# Fitting a minibinder to Cas2

A tryptophan sits on a strand at the very start of the target, the bacterial CRISPR-associated endoribonuclease Cas2. The surface it belongs to mixes aromatic rings with positively charged side chains.

Target sequence: MWLIALFDLPTDTPEARRAYTSFRKQLLKSGFKMLQYSVYARYCPSEEKAKVHHNRIQRVLPPDGEVRVMSLTDAQFAKMKIFHGKTRGAPERVPDQIEMF

Starting minibinder, 90 residues: GELSEEEKKELAKFLKEEGEKTIEEVAEELRKRLKSEKALKELEEKAEDYREQVVGMAKSIDEGKFNNPELARSMLRDMLNNIRRVLAEQ

The predicted pose of the binder on its target:
């Protein structure tokens, strides 16, 4: 099961920027990874783990903006199509020590 | 394209074995460098969390529920790179 967090948070004041940074840090601490700007995903091995992270996001909500959280099954997440622009470089390559994938 | 059943098992095996090995190697190096008991506990909790994610993804691939090798490699690469960054931030 995958949790996807999508957020649209203001950054127009110093306070808003601090709240933005704090929320991103909390997601990273919770094992979320950036798929793209303002879109973060975490793998959850069970629904119980997904509930833990749902509740953690709720506790750390910023004062302004929107945060959307959705759950995807492994099959649904695996159907994600990744399209690259024609001017993009080589396909994603891992550092030498993980090239075994 | 879709992976064959044998290819799924091979990917799941590599993901689990090499992912766990790399996580443990980085965690051991950080243990040697960390002096705070609190920081060591936080490292151990992070390493265990990544281990659960890697094992869970490997199981999903083996069961045919997650049949996207590019995405699986990308997510594992990001997990391992995050662990390495903790090592580099000392």
């Amino acid at each position: 099961m995958w949790l996807i967090a999508l957020f649209d948070l203001p950054t127009d004041t110093p306070e808003a920027r601090r709240a933005y940074t704090s929320f991103r840090k909390q997601l990273l601490k919770s094992g979320f990874k950036m798929l793209q700007y303002s879109v973060y995903a975490r793998y959850c091995p069970s629904e119980e783990k997904a509930k833990v992270h749902h509740n953690r996001i709720q506790r750390v909500l910023p004062p302004d903006g929107e945060v959307r959280v959705m759950s995807l099954t492994d099959a649904q997440f695996a159907k994600m199509k990744i399209f690259h622009g024609k001017t993009r470089g080589a396909p994603e390559r891992v550092p030498d020590q993980i090239e075994m994938f | 394209g879709e992976l064959s059943e044998e290819e799924k098992k091979e990917l799941a095996k590599f993901l689990k074995e090499e992912g766990e090995k790399t996580i443990e190697e980085v965690a051991e190096e950080l243990r040697k460098r960390l002096k705070s008991e609190k920081a060591l506990k936080e490292l151990e909790e992070k390493a265990e969390d990544y281990r659960e994610q890697v094992v869970g993804m490997a199981k999903s691939i083996d069961e045919g529920k997650f049949n996207n090798p590019e995405l699986a490699r990308s997510m594992l690469r990001d997990m391992l790179n995050n662990i390495r960054r903790v090592l580099a931030e000392q």

All structures and binding effects described here are computed predictions, with no laboratory measurement behind them. Each trial edits the best binder so far, called the reference.

## The binder's helices and connecting loop

Could G56W in helix 2 and N67W in the loop cost the starting design, which has no reliable docked position, some of its grip? Yes, the predicted grip loosens. The variant has no reliable position either, so no contacts explain the loss.

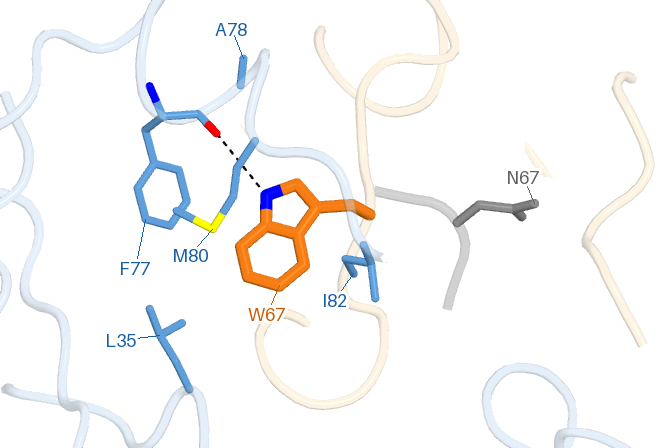
N67W near target Leu35, Phe77 and Met80, with the old binder laid onto the new pose, the old side chain gray, the new one orange and target residues blue. Each close-up shows one of several predicted models, with close polar atoms joined by dashes; the text counts only contacts that most of the models share.

Do F66Y in the loop and R77I in helix 3, neither with known partners, reduce binding? Yes, they reduce predicted binding. Adding a hydroxyl and removing a charge leaves the binder's placement uncertain.

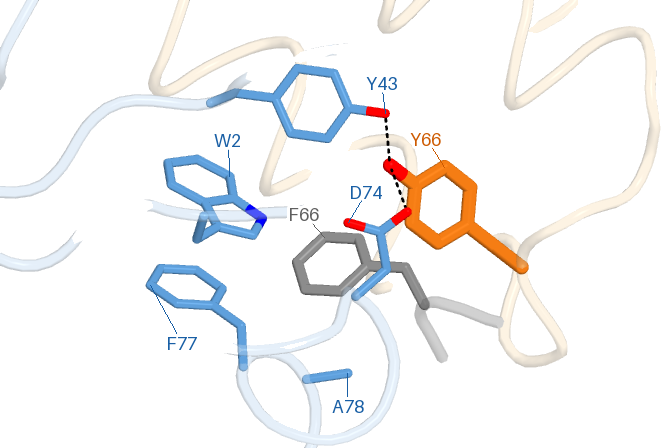
F66Y beside target Trp2, Tyr43 and Phe77.

Gain, loss or no change from E52L and M57F in helix 2 and L71I in helix 3 of this unplaced binder? A predicted loss. A more hydrophobic helix 2 brings no settled interface.

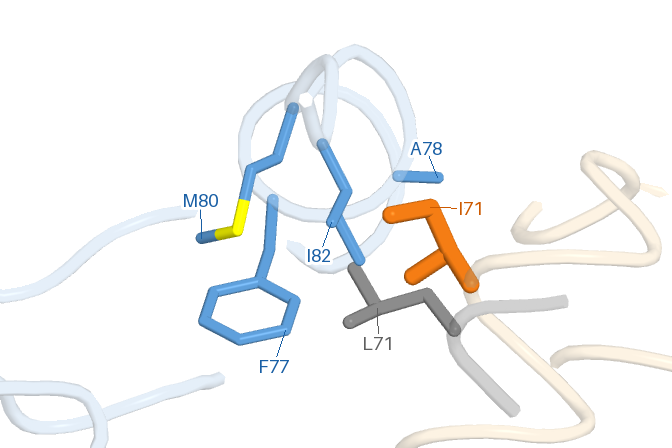
L71I beside target Phe77, Ala78 and Met80.

Are M57W and S60H, at helix 2 positions with no defined contacts, an upgrade over the reference? No, they are a predicted downgrade. Docking remains unresolved with the two added rings, and the cause is unclear.

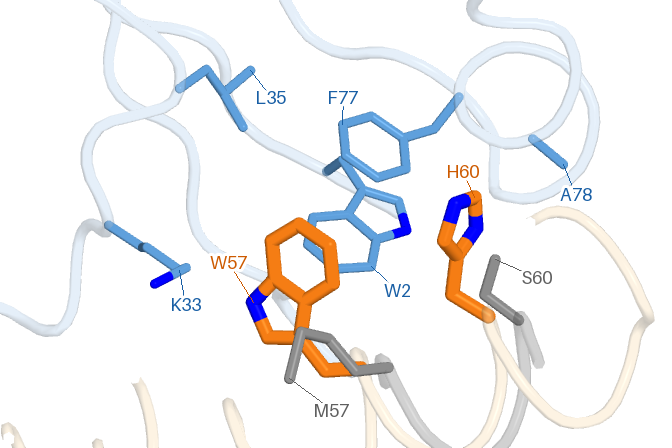
M57W and S60H near target Trp2, Lys33 and Phe77, with the old binder laid onto the new pose.

Is binding enhanced by G56M and M57D, in the same unanchored stretch? No, it is predicted to diminish. Again there is no dependable pose to interpret.

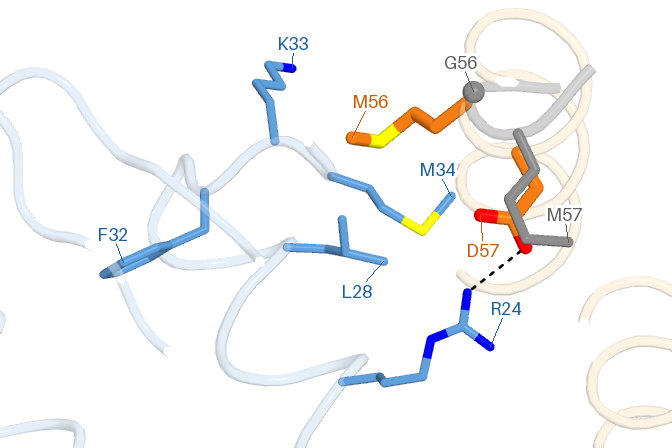
G56M and M57D near target Leu28, Phe32 and Lys33, with the old binder laid onto the new pose.

What is the expected outcome of E18A in helix 1 and R73I in helix 3, which remove charges with no established partners? Binding is likely impaired, for no visible structural reason. The starting design remains the reference.

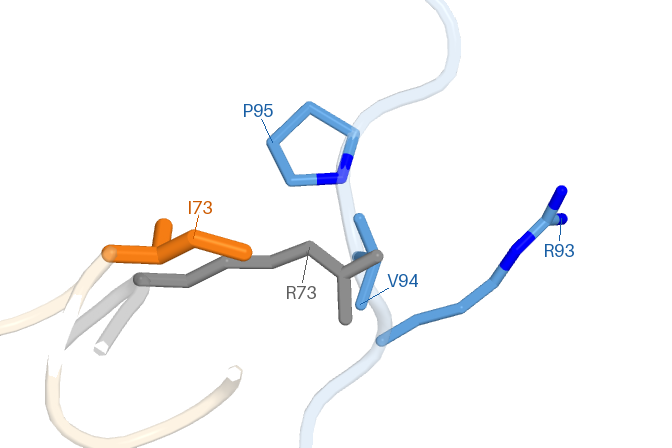
R73I near target Arg93, Val94 and Pro95, with the old binder laid onto the new pose.

## The target's lysines and arginines

Could K46D and Y50R, in helix 2 of the still unplaced binder, cost it some grip? No, the predicted grip tightens greatly, and both edits carry forward. A defined pose appears, in which binder Asp46 forms a salt bridge with target Arg56 and binder Arg50 rests against target Gly31. Swapping lysine for an acid plausibly suits this positive surface, though neither edit is tested alone.

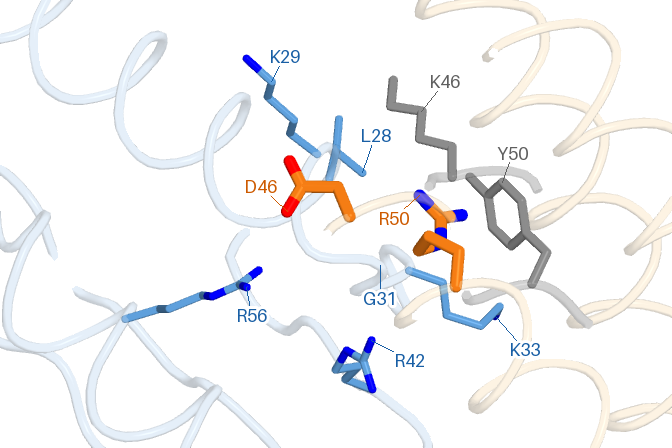
Y50R and K46D beside target Lys29, Gly31, Arg42 and Arg56.

Do D49N and K65E reduce binding, given that helix 2's Asp49 pairs with target Arg42 and Lys49 and hydrogen-bonds to His53, while the binder loop's Lys65 grazes target Asp74, Ala75 and Ala78? Yes, predicted binding falls sharply. The binder no longer docks reliably. Neutral asparagine cannot keep the salt bridges, and the new glutamate may repel target Asp74, so either edit could be responsible.

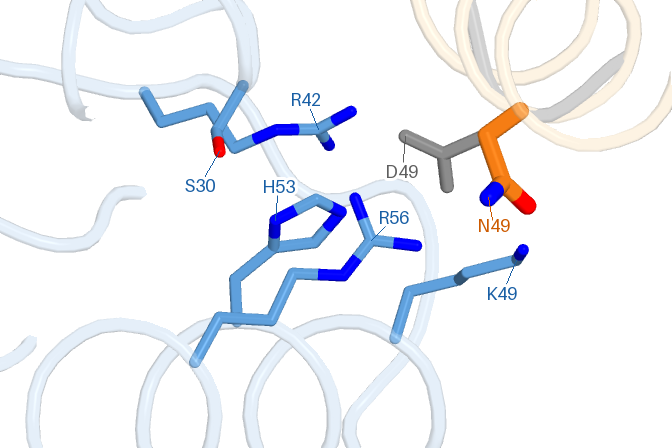
D49N near target Arg42, Lys49 and His53, with the variant laid onto the earlier pose.

Gain, loss or no change from N68S and D78Q, where the binder loop's Asn68 hydrogen-bonds to the backbone of target Ala78 and helix 3's Asp78 forms a salt bridge with target Lys33? A predicted loss. The serine makes no lasting contact. The glutamine still lies against target Lys33 and bonds to the backbone of Met34, which probably does not repay the lost interactions.

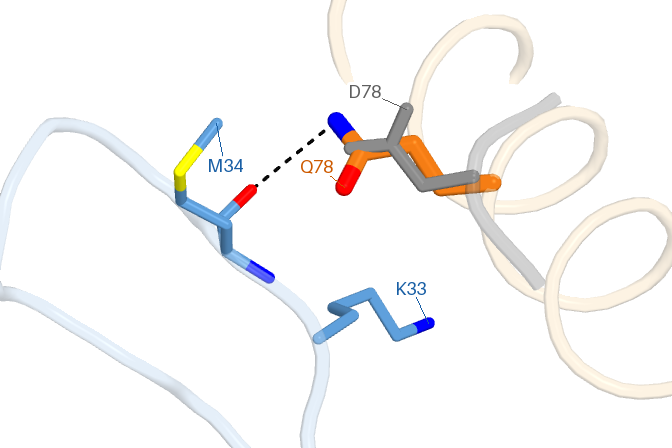
D78Q beside target Lys33 and Met34.

## The aromatic patch and its borders

Are D46I, F66M and I83L an upgrade, when binder Asp46 pairs with target Arg56, binder Phe66 lies against target Trp2, Phe77 and Ala78, and helix 3's Ile83 has no steady target partner? Yes, they are a predicted upgrade, and all three enter the reference.

Binder Ile46 now meets target Lys29, which also gains a salt bridge from binder Glu42. Binder Met66 keeps target Phe77 and Ala78, binder Met75 reaches target Leu35, and the new leucine stays off the interface. Some contacts with target His53 and Tyr43 disappear. Packing along the lysine's hydrocarbon stem may help, but the credit cannot be divided.

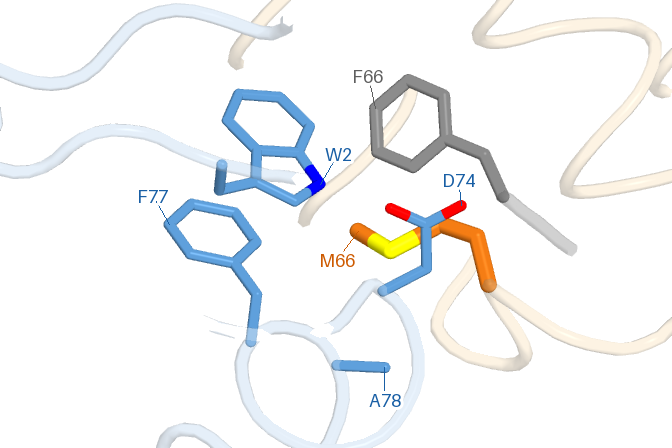
F66M beside target Trp2, Phe77 and Ala78.

Is binding enhanced by Q53E and D62V in helix 2, where Gln53 hydrogen-bonds to the target backbone at Gly31 and Tyr43 and leans on Arg42, while binder Asp62 has no regular contact? No, predicted binding is greatly diminished, and the pose becomes uncertain. Glutamine's amide both donates and accepts hydrogen bonds, whereas charged glutamate only accepts. That is a plausible cause, although valine may also weaken the helix.

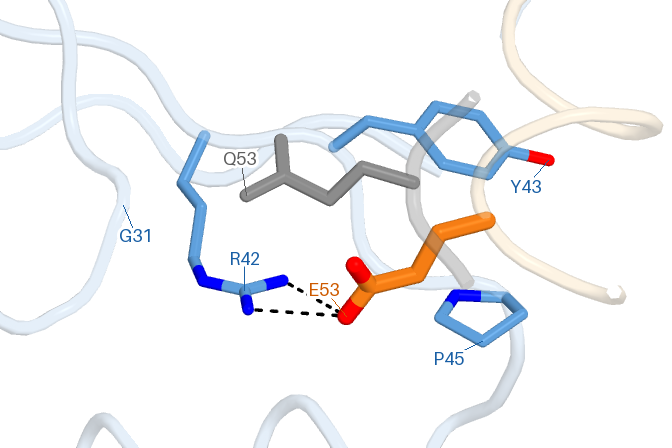
Q53E beside target Gly31, Arg42 and Tyr43.

What is expected from Q53W and L71W, which replace that backbone-binding glutamine and a helix 3 leucine resting on target Phe77? Binding is likely much impaired. Binder Trp53 touches target Tyr43 without the backbone bonds, while binder Trp71 spreads over target Phe77, Ala78 and Met80. Binder Arg50 loses its bond to target Leu28 and approaches the like-charged Arg42. The bulky rings seem to disturb a precise polar fit.

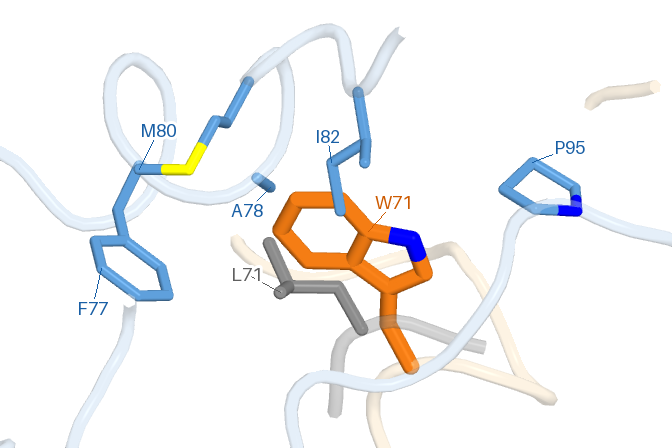
L71W beside target Phe77, Ala78 and Met80.

## The target's tail and the central site

Could M57V and R85W cost some grip, with helix 2's Met57 lying on target Trp2 and Tyr43 and helix 3's Arg85 lacking a stable partner? No, the predicted grip tightens, and this variant becomes the reference.

The valine keeps both aromatic partners, and the tryptophan meets Pro95 and Gln97 in the target's tail. Binder Thr22 gains target Met100 and binder Glu52 gains target Pro45, though a hydrogen bond to target Tyr43 is lost. A more compact fit at the valine, broader contact with the tail, or both may explain the gain.

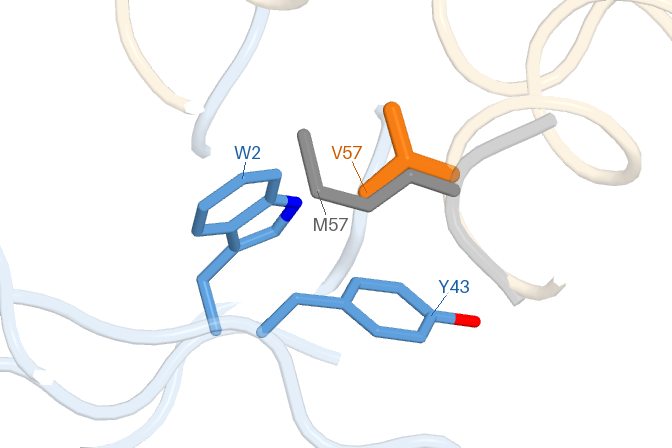
M57V beside target Trp2 and Tyr43.

Do T22W and E52W reduce binding, where helix 1's Thr22 touches target Ile98 and Met100, and helix 2's Glu52 touches target Pro45 and pairs with Lys49? Yes, they reduce predicted binding. Binder Trp22 lies on target Gln97 and Ile98, and binder Trp52 keeps only target Pro45. The missing salt bridge may outweigh the packing gained elsewhere.

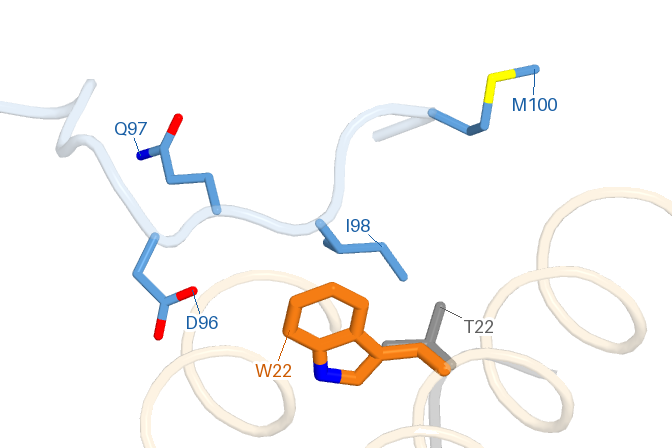
T22W beside target Gln97, Ile98 and Met100.

Gain, loss or no change from D49Q and D78W, which replace the binder acids paired with target Arg42, Lys49 and Lys33? A large predicted loss. The pose shifts, leaving the glutamine against target Ser30 and the tryptophan against target Phe32 and Lys33. Every variant lacking either aspartate has fared worse, suggesting that these charges help position the binder.

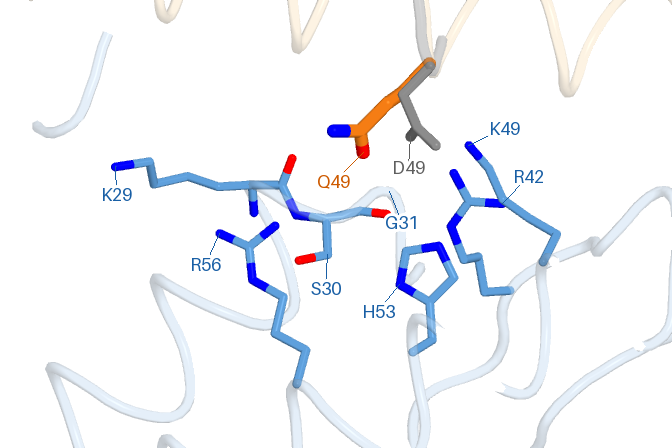
D49Q beside target Ser30, Arg42 and Lys49.

Are L71P, R77F and E89V an upgrade for helix 3, whose leucine touches target Phe77 and Met80, whose arginine touches target Phe101, and whose glutamate pairs with target Lys25? No, they are a predicted downgrade. The proline keeps only target Phe77, and the other two new side chains find no steady partner. Lost packing and the lost salt bridge probably contribute, and proline may also strain the helix.

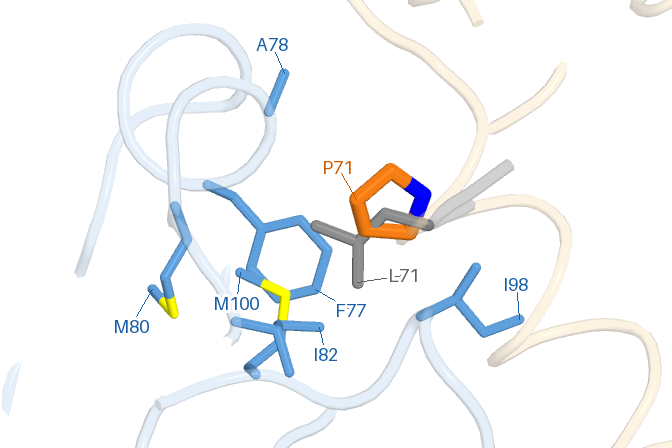
L71P beside target Phe77, Ala78 and Met80.

Is binding enhanced by R50E, E52G and S60N in helix 2, where the arginine bonds to the backbone of target Leu28 and Lys29, the glutamate meets target Pro45 and Lys49, and the serine bonds to target Asp74? No, predicted binding is greatly diminished.

In a shifted pose, binder Glu50 pairs with target Lys33, the glycine loses contact, and the asparagine retains the bond to target Asp74. The new salt bridge apparently cannot replace the old anchors, and glycine may loosen the helix.

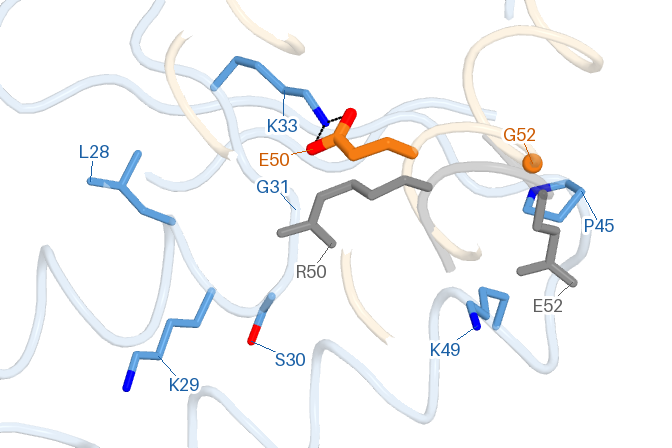
R50E and E52G beside target Leu28, Lys29, Lys33 and Lys49.

What is expected from L71Y and R73K in helix 3, where the leucine meets target Phe77 and Met80 and the arginine meets target Phe101? Binding is likely much impaired. The tyrosine keeps target Phe77 but trades Met80 for Trp2, and the lysine makes no lasting contact. Binder Arg50 and Asn68 lose bonds to the target backbone, hinting that the larger ring displaces the binder.

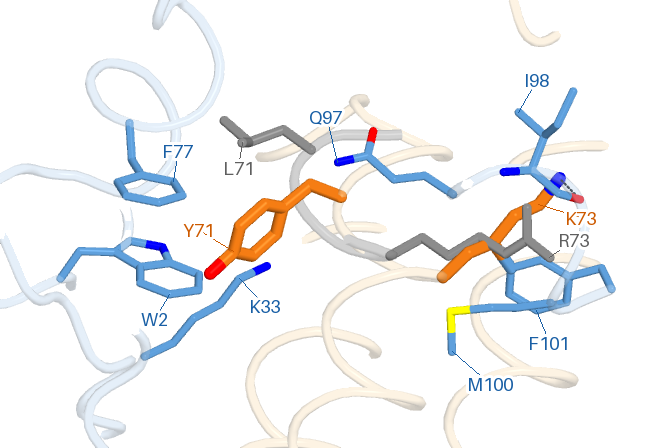
L71Y and R73K beside target Trp2, Phe77 and Phe101.

Could W85F and V86I in helix 3 cost some grip, with the tryptophan on target Pro95 and Gln97 and the valine on target Leu28 and Lys29? No, the predicted grip stays about the same, and the reference is kept. The isoleucine holds the same partners, while the phenylalanine loses the tail. The tryptophan's contacts may therefore be dispensable, unless isoleucine compensates.

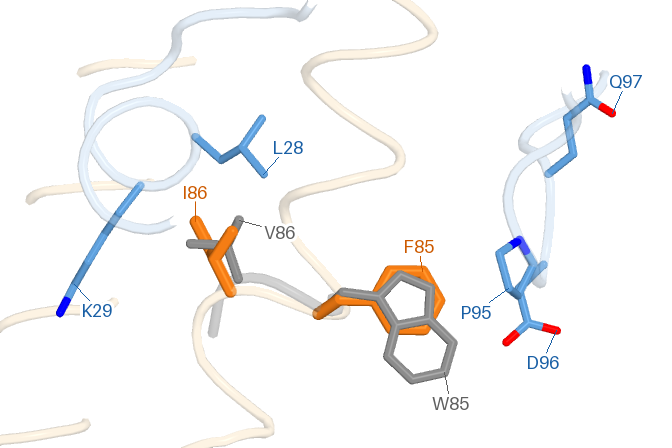
V86I and W85F beside target Leu28, Lys29, Pro95 and Gln97.

## The whole interface

The best design carries K46I (by way of aspartate), Y50R, M57V, F66M, I83L and R85W. It has a confidently modelled interface and is predicted to bind far better than the start.

Final sequence: GELSEEEKKELAKFLKEEGEKTIEEVAEELRKRLKSEKALKELEEIAEDRREQVVGVAKSIDEGKMNNPELARSMLRDMLNNLRWVLAEQ

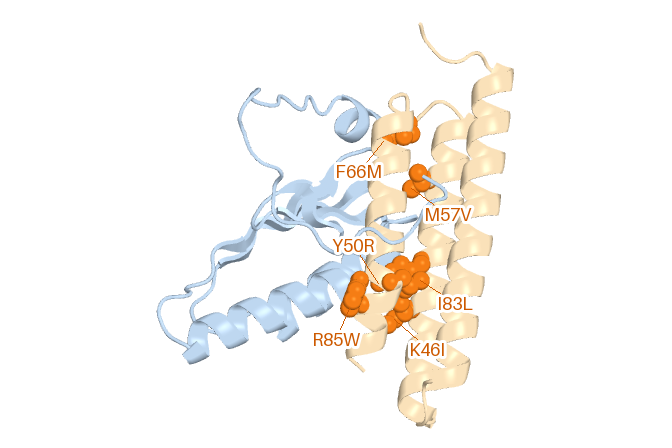
The final complex, with the target pale blue, the binder pale orange and side chains that differ from the start as orange spheres.

What does Cas2 want from a binder? The predictions favor acids at binder positions 49, 52 and 78, facing target Arg42, Lys49 and Lys33. They also favor arginine at 50, glutamine at 53 and asparagine at 68, which hydrogen-bond to the target backbone.

Over target Trp2, Tyr43 and Phe77, they favor nonaromatic hydrophobic side chains, as in binder Val57, Met66, Leu71 and the unedited Met75. Binder Ile46 and a valine or isoleucine at 86 cover target Lys29, while binder Thr22, Arg73 and Arg77 meet the target's tail.

Because the edits come in groups, each preference is an inference. Taken together, the predictions argue against neutralizing those three acids, putting acids at binder positions 50 or 53, replacing polar anchors with tryptophan, and placing an aromatic ring or proline at 71.